# Nanobody edits against a metal-sulfur cluster biosynthetic enzyme

The site on this target poses a mixed chemical problem. Much of it is nonpolar, a surface that rewards a binder for covering it with well-fitted hydrophobic side chains. Beside that patch sit a basic and an acidic residue, which call for polar or charged partners. A binder has to serve both without pushing bulk or charge where it does not fit.

The target is a metal-sulfur cluster biosynthetic enzyme from Pseudonocardiaceae, possibly one domain of it. The binder is a nanobody, which meets the target mainly through its three CDR loops. Both chains are numbered sequentially from their first residue, so the nanobody numbers are not those of a standard antibody scheme.

Target sequence: MELTERVREALNTIIDPCSVVAGAPVGLVDLGLVRQLTVTPAPDGAAVLVRIGVTEPACLMGASFVVRAKEVLDAIPEISTVDVGLDHAADWTPDDIAPAYQLRLAEVRSTRGPTTDRKT

Starting nanobody: QVQLVESGGGLVQAGGSLRLACIASGRTSDLKDMAWFRQAPGKEREFVAAISLIVGTTYYGESVKGRFTISRDNAKNTVYLQMNRLKPEDTAVYFCAASKGVLVEPEMPIFWEFWGQGTQVTVSS

Structure prediction before any mutation:
């Protein structure tokens, strides 16, 4: 697996709290919150730059995402430097959510059914 | 798919110490975070401590910081809570929790996927 893919997989283990409340936990990558990712090879190991967004301009969880992102990337031995910060553009929309996650969310909700009765 | 079993609870005099253990079993290879919570009668579950199973970073509730230590033994799928200088207000049922995700709000019980049954800690004056 290429290092960029391993970085994305690691970042995607960081779970958005709001998605847990909605009953369909999602990682930062699938939520579209990894706004910039640059992996630059170097002789001493790769340099990784990550910029993390938020789903709402007033969201205060961004700093916590940055802290946990640095932790998971620091555990990857091929990485020599890690620069994780917030993306200040505040331009995330629901369209940034990965299509595969939107499909899985719809499937989870259809198998659980709504709270109202169904007659078939 | 993951079971958590706590042990080490009991009755202890104020100022004393106890060590709790939580053993995870089942499909544990993808666990990322583990924690201790406690609940006194008539109160909501209170965050005690959490630990990253990836890097070992620890987090503590303010009421226990400096007195309690969380640690891990990944080879045994076990986390420990060393509780020193116990006070009567530490009396509670202590619950182990675990998550397959990396949590950004570890102090909130709603985000933890797996829970043990709890072990009683009673601190007498």
């Amino acid at each position: 697996m290429e290092l960029t893919e391993r970085v994305r997989e690691a970042l995607n283990t960081i779970i958005d709290p709001c998605s847990v409340v909605a009953g369909a936990p999602v990682g930062l990558v699938d939520l579209g919150l990894v706004r910039q990712l640059t992996v630059t090879p170097a002789p001493d190991g790769a340099a990784v730059l990550v910029r993390i967004g938020v789903t709402e301009p007033a969201c205060l969880m961004g700093a916590s995402f940055v802290v946990r992102a640095k932790e998971v990337l620091d555990a990857i031995p091929e990485i020599s430097t890690v620069d994780v910060g917030l993306d200040h553009a505040a331009d995330w929309t629901p369209d940034d959510i990965a299509p595969a996650y939107q499909l899985r969310l719809a499937e989870v909700r259809s198998t659980r059914g709504p709270t109202t009765d169904r007659k078939t | 798919q993951v079971q958590l079993v706590e042990s080490g609870g009991g009755l202890v005099q104020a100022g004393g110490s106890l060590r709790l253990a939580c053993i995870a079993s089942g499909r544990t290879s993808d666990l990322k975070d583990m924690a201790w919570f406690r609940q006194a009668p008539g109160k909501e579950r209170e965050f005690v401590a959490a630990i990253s199973l990836i890097v070992g970073t620890t987090y503590y509730g303010e009421s226990v910081k400096g007195r309690f230590t969380i640690s891990r033994d990944n080879a045994k799928n076990t986390v420990y809570l060393q509780m020193n200088r116990l006070k009567p207000e530490d009396t509670a049922v202590y619950f182990c929790a675990a998550s397959k995700g990396v949590l950004v709000e570890p102090e909130m019980p709603i985000f933890w996927e797996f829970w043990g049954q709890g072990t009683q800690v009673t601190v007498s004056s």

On the target, I14, I15, P17, V20, M61 and F65 form the nonpolar part of the site, while R68 and E71 supply the charges. In the starting nanobody, D33 in CDR1 makes a salt bridge with target R68, and Y59 in CDR2 hydrogen-bonds to target E71. CDR3 does most of the rest: V102 pairs backbone to backbone with target T13 and I15, the backbone of L103 hydrogen-bonds to R68, and V104, E105 and F111 lie against the nonpolar patch.

Every structure here, and every shift in binding, is a computer model's prediction; none of it has been observed in an experiment. "The template" means the running best design, to which each mutant is compared.

1. The first mutant carries V104Y in CDR3. In the template, V104 rests against target P17, M61, S64 and F65. With tyrosine there, the modelled interaction gets much weaker, and the template stays as it is. The model cannot place Y104 with any certainty, so there are no new contacts to read. Tyrosine is far larger than valine and brings a polar hydroxyl, and one or both probably suit this spot poorly.

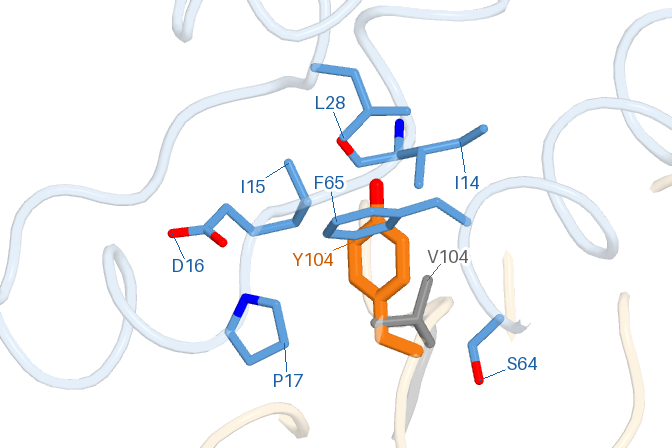
V104Y laid onto the template's pose, with the old side chain in gray, the new one in orange and target residues including P17, S64 and F65 in blue. Each close-up shows one of several predicted models, with close polar atoms joined by dashes; the text counts only contacts that most of the models share.

2. Next door in CDR3, the edit is L103E. The template's L103 reaches target R68 through a hydrogen bond from its backbone, not its side chain. The modelled interaction becomes much weaker, and the template is kept. The position of E103 is too uncertain to interpret. An acid near R68 could have been expected to help, so the contacts leave this result unexplained.

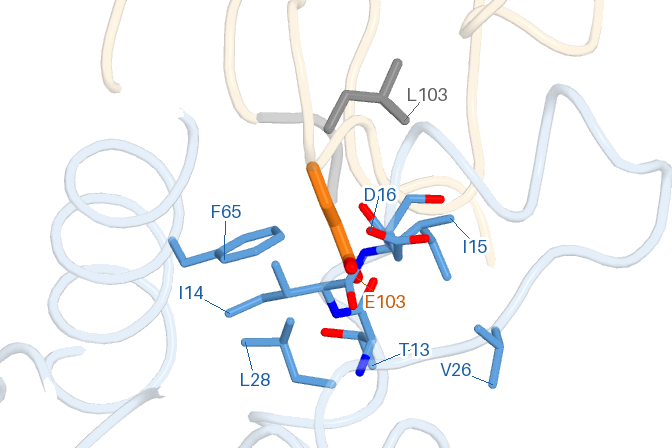
L103E laid onto the template's pose, with target residues including T13, I14, I15 and F65.

3. This mutant has E105M, also in CDR3. E105 lies against target P17 and M61, two nonpolar residues. Here the modelled interaction gets stronger, and M105 enters the template. The methionine touches the same two residues as the glutamate did. The likely reason is polarity: an uncharged, flexible side chain suits nonpolar neighbors better than a charged one.

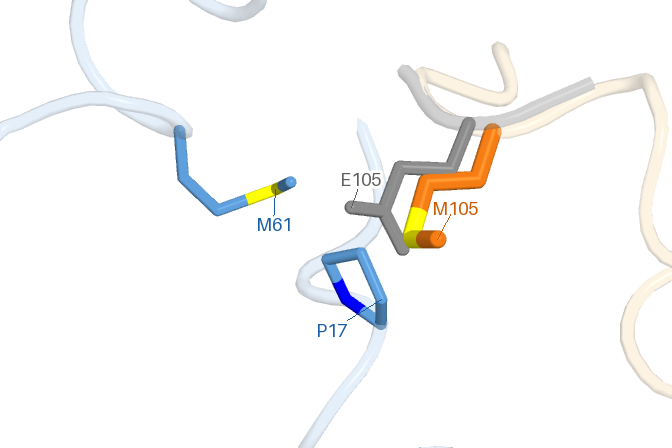
E105M beside target P17 and M61.

4. The edit moves to CDR2 with Y59W. The template's Y59 hydrogen-bonds to target E71. The modelled interaction strengthens again, and W59 joins M105 in the template. The tryptophan gives up the bond to E71 and lies against target R68 instead. Its larger aromatic surface may help, but the contacts alone do not show why this exchange pays.

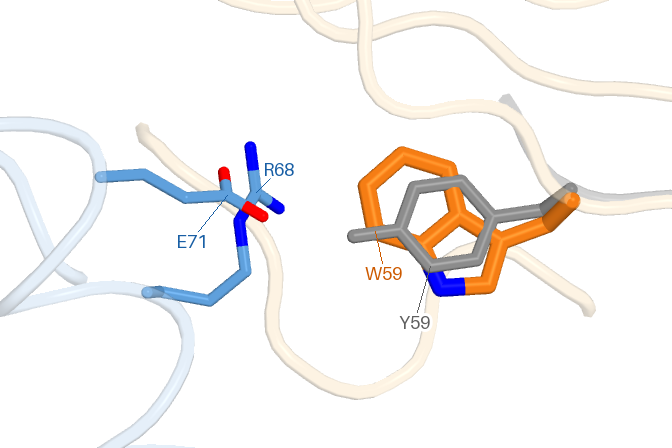
Y59W near target R68 and E71.

5. Four edits come together: T57R and W59Y in CDR2, K100T and V104F in CDR3. In the template, T57 hydrogen-bonds to target E71, W59 lies against R68, K100 has no steady contact with the target, and V104 covers P17, M61, S64 and F65. The combination makes the modelled interaction much weaker, so all four edits are dropped. None of the new side chains has a reliable predicted position. The added bulk at 104 is one possible cause, but this mutant cannot separate it from the other edits.

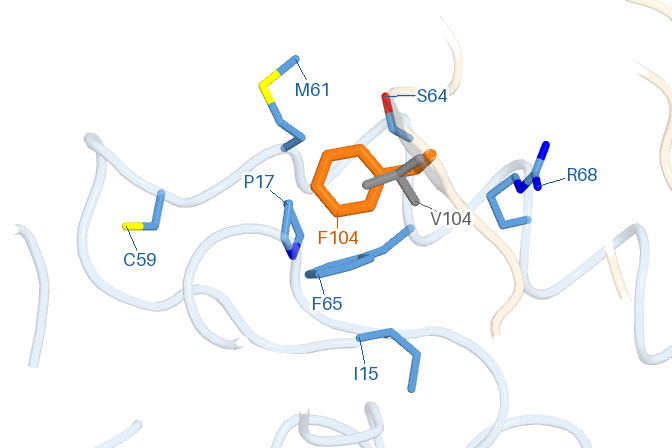
V104F, one of four edits in this mutant, with target residues including P17, M61, S64 and F65.

6. V104P is the single edit here. As before, V104 sits against target P17, M61, S64 and F65. The modelled interaction is essentially unchanged, and the template keeps valine. P104 still meets P17, M61 and F65, loses S64, and adds I14 and I15. Proline is also compact and nonpolar, which probably explains why the exchange costs so little.

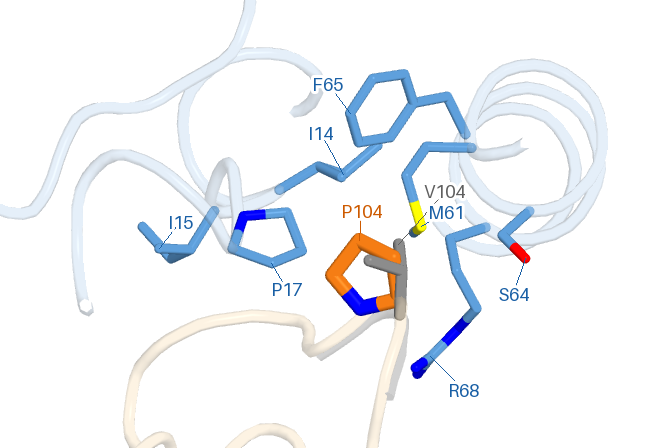
V104P with target residues including I14, I15, P17, M61 and F65.

7. At the neighboring position, the edit is M105L. M105 covers target P17 and M61. The modelled interaction holds level, and methionine remains in the template. L105 touches the same pair. Both side chains are nonpolar and similar in size, so a near tie is plausible.

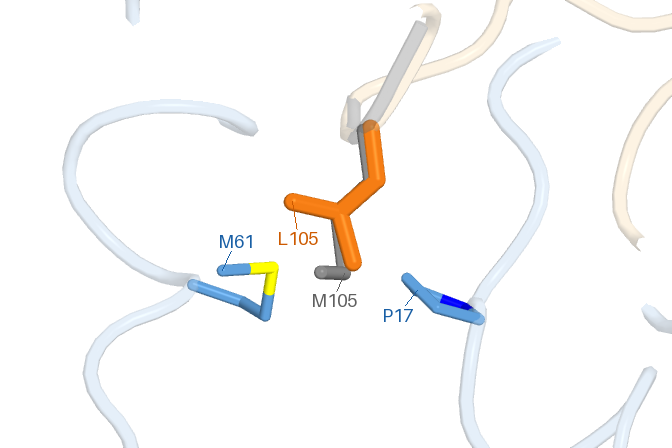
M105L beside target P17 and M61.

8. This mutant combines four CDR3 edits: K100E, G101W, V104P and F111L. K100 has no steady target contact, G101 only grazes T13 and I15, V104 sits on P17, M61, S64 and F65, and F111 covers P17 and V20. Together they make the modelled interaction stronger, and all four enter the template. W101 now spreads over target T13, I15, P25, V26 and G27. P104 meets I15, P17, S64 and F65, L111 keeps its predecessor's contacts, and E100 still has none that are steady. The broad new surface of W101 is a likely contributor, especially as V104P alone changes little, but no mutant tests G101W by itself.

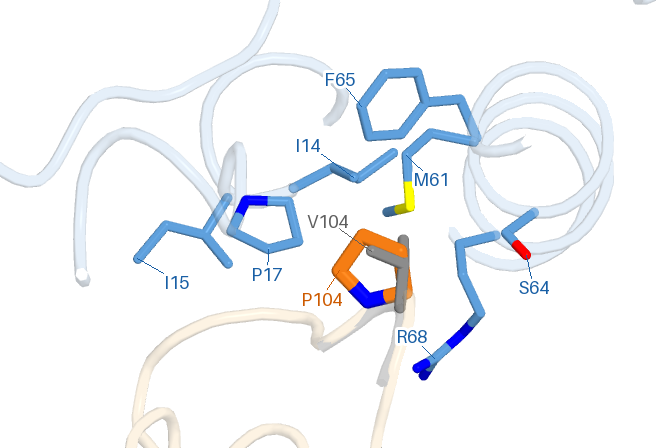
V104P, one of four edits in this mutant, with target residues including I15, P17, S64 and F65.

9. Four edits follow on the new template: T57V in CDR2, with V102L, I110V and L111Y in CDR3. T57 hydrogen-bonds to target E71. V102 pairs through its backbone with T13 and I15 and also lies against T13, I14, R68 and V72. I110 just brushes V20, and L111 covers P17 and V20. The modelled interaction turns out much weaker, and the template is unchanged. V57 loses the hydrogen bond, while L102 keeps the backbone pairing but no longer packs against T13. V110 and Y111 touch what their predecessors touched. Valine's side chain cannot hydrogen-bond, so T57V may contribute, though the four effects cannot be separated.

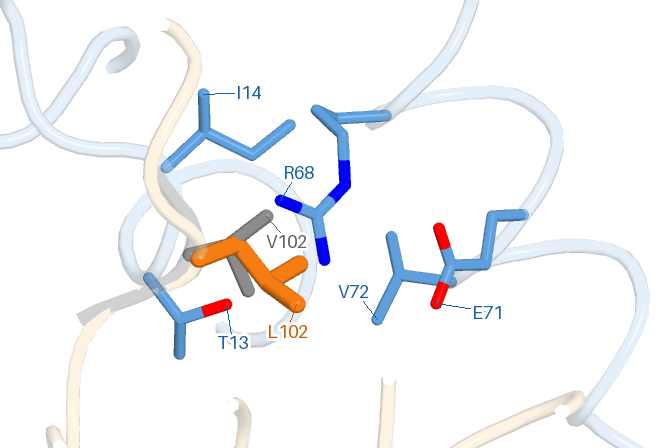
V102L, one of four edits in this mutant, with target residues including T13, I14, R68 and V72.

10. L111M is tested alone. L111 lies over target P17 and V20. The modelled interaction stays about where it was, and leucine is retained. M111 covers the same two residues, and the nearby P104 gains contact with I14. One flexible nonpolar side chain probably stands in for another here.

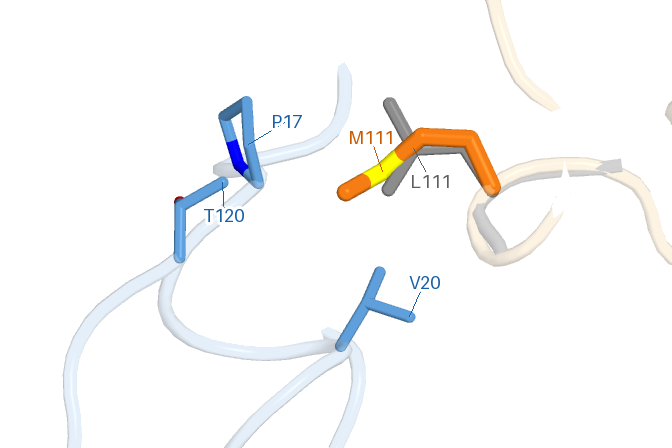
L111M with target residues including P17 and V20.

11. M105L returns, now on a template that also contains W101 and P104. M105 rests on target P17 and M61. Again the modelled interaction barely moves, and methionine stays. This time L105 keeps M61 but not P17. The nonpolar character is preserved, which may matter more than the exact set of contacts.

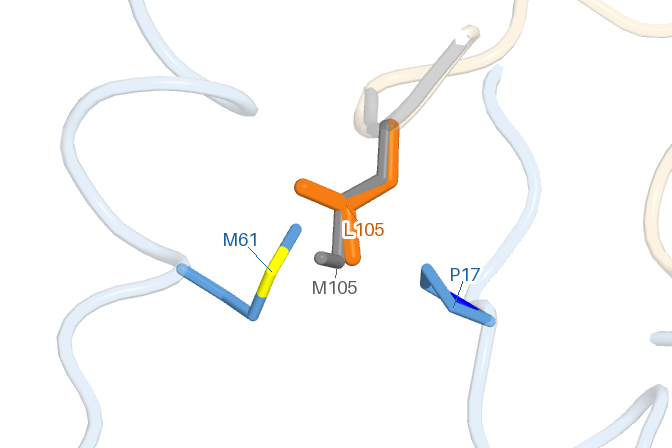
M105L beside target P17 and M61, in the later template.

12. In CDR2, the edit is I54L. I54 makes only slight contact with target V72 and A75. The modelled interaction is no different to speak of, so isoleucine stays. L54 settles more fully against both residues, yet this brings no visible gain. The two side chains are equal in size and both nonpolar, consistent with a neutral exchange.

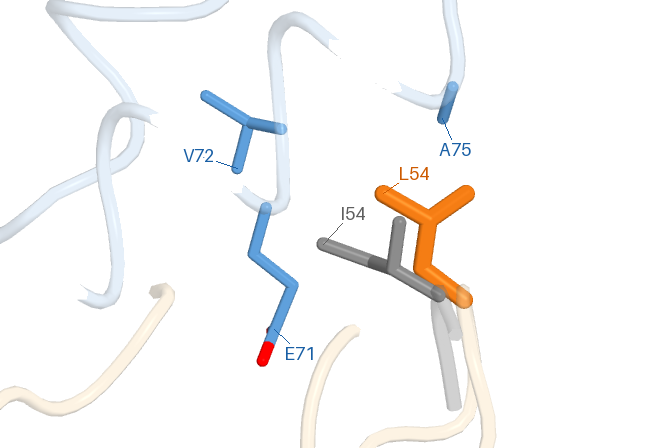
I54L near target V72, A75 and E71.

13. W59G removes a large side chain from CDR2. W59 lies against target R68. The modelled interaction remains about as strong, and the template keeps tryptophan. G59 has no steady contact with the target. In this template, then, the contact between W59 and R68 seems to contribute little.

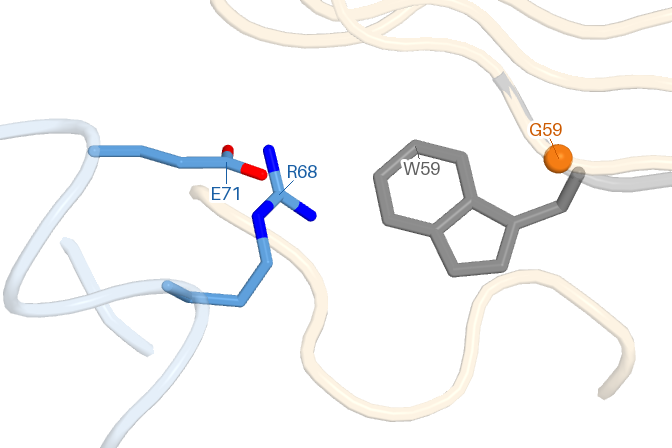
W59G near target R68 and E71.

14. Four edits are combined: W59L in CDR2, and V102I, I110R and L111G in CDR3. W59 lies on target R68, V102 has its backbone pairing with T13 and I15 plus its side-chain contacts, I110 grazes V20, and L111 covers P17 and V20. The modelled interaction gets much weaker, and none of the edits is kept. L59 loses its target contact, I102 keeps all of V102's, R110 reaches P17, C18 and V21, and G111 hardly meets P17 and V20. The lost nonpolar side chain at 111 and the new charge at 110 are both plausible causes, but the mutant does not tell them apart.

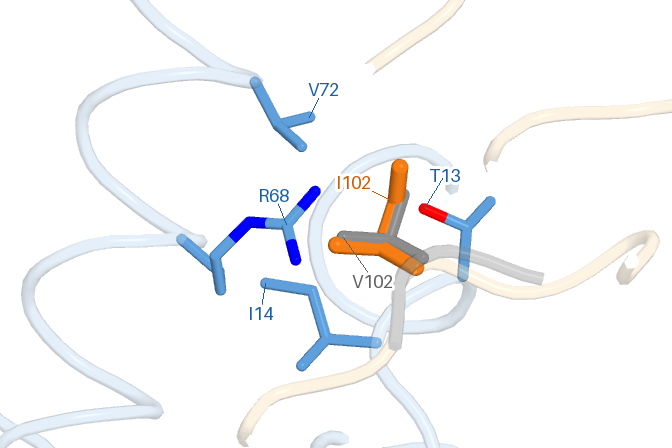
V102I, one of four edits in this mutant, with target T13, I14, R68 and V72.

15. The edit is W59K, again at the residue that lies on target R68. The modelled interaction shows no real change, and the template stands. K59 finds no steady contact. A positive charge could be unwelcome near R68, but no such penalty appears, perhaps because the lysine does not settle there.

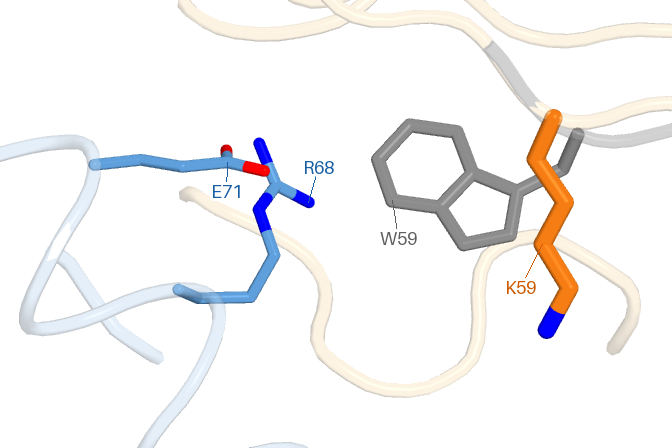
W59K near target R68 and E71.

16. P104R changes the CDR3 proline that meets target I15, P17, S64 and F65. The modelled interaction becomes much weaker, and proline stays. R104 cannot be located with confidence. A long, charged side chain is probably a poor match for this largely nonpolar spot.

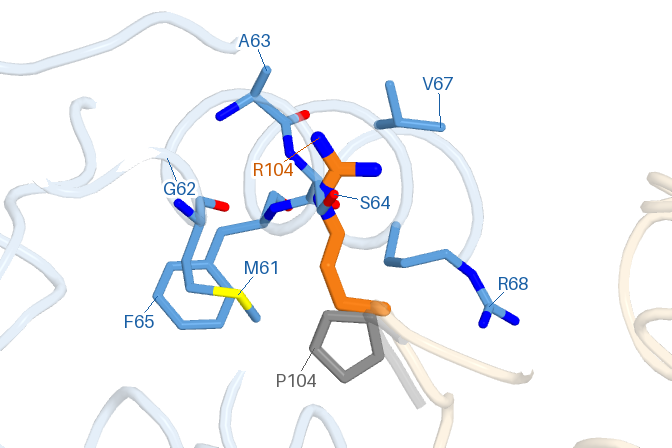
P104R laid onto the template's pose, with target residues including M61, S64, F65 and R68.

17. At the same position, the edit is P104F. P104 has the contacts just described. The modelled interaction is again much weaker, and the template is left unaltered. Unlike the arginine, F104 has a clear predicted position, touching P17, M61, S64, F65 and R68. Since phenylalanine is nonpolar and makes ample contact, its size is the likelier problem.

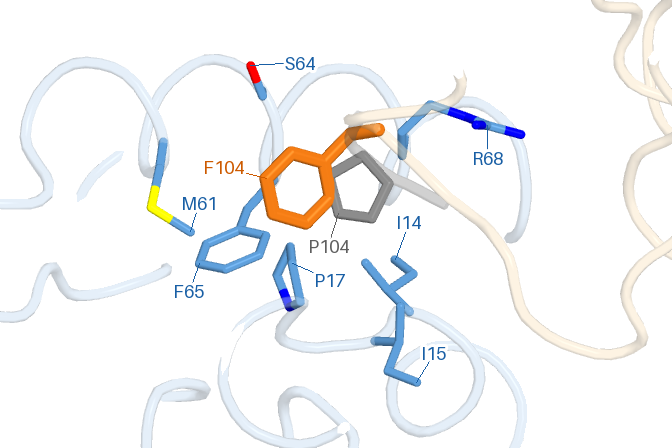
P104F with target residues including I15, P17, M61, S64, F65 and R68.

The overall best is therefore the template set by mutant 8. It differs from the starting nanobody by Y59W, K100E, G101W, V104P, E105M and F111L, and its modelled interaction is much stronger than the starting one.

Final nanobody: QVQLVESGGGLVQAGGSLRLACIASGRTSDLKDMAWFRQAPGKEREFVAAISLIVGTTWYGESVKGRFTISRDNAKNTVYLQMNRLKPEDTAVYFCAASEWVLPMPEMPILWEFWGQGTQVTVSS

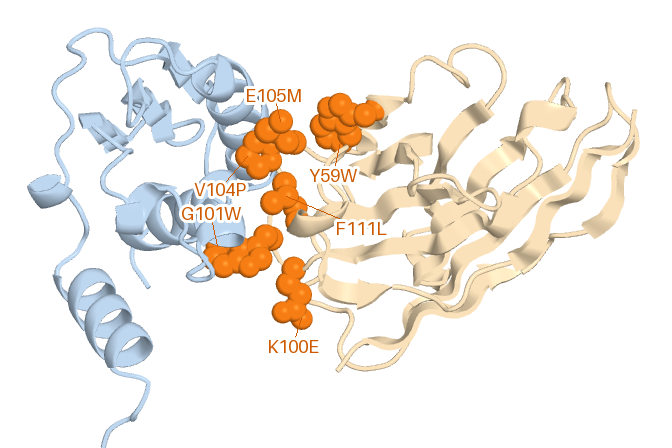
The whole final complex, with the target in pale blue, the binder in pale orange and the side chains that differ from the start as orange spheres.

What this target wants from a binder, as far as the predictions favor anything, is a compact nonpolar CDR3 surface flanked by polar contacts. Position 104 gives the clearest lesson. Valine and proline both serve against P17 and F65, while tyrosine, arginine and phenylalanine each fail as single edits, so large side chains are best avoided there, even nonpolar ones. Position 105 favors methionine over glutamate beside P17 and M61, and leucine does equally well.

At 111, leucine and methionine are interchangeable over P17 and V20. Tyrosine and glycine appear there only in weakened combinations, so neither is judged on its own. Tryptophan at 101 is promising for its wide contact with the loop at P25, V26 and G27, but its gain is shared with three other edits.

The polar side of the site is served by D33, in its salt bridge with R68, and by S52 and T57, which hydrogen-bond to E71. D33 and S52 are never varied, and replacements at T57 occur only in weakened combinations, so keeping all three is the cautious choice. The backbone contacts of V102 and L103 also look worth preserving. Glutamate at 103 is predicted to be harmful, while the changes at 102 remain unresolved.

Position 59 needs less certainty. Tryptophan improves on tyrosine in an early template, yet glycine and lysine match it later, so its side chain is no firm requirement. The predictions favor spending design effort on the fit of CDR3 first.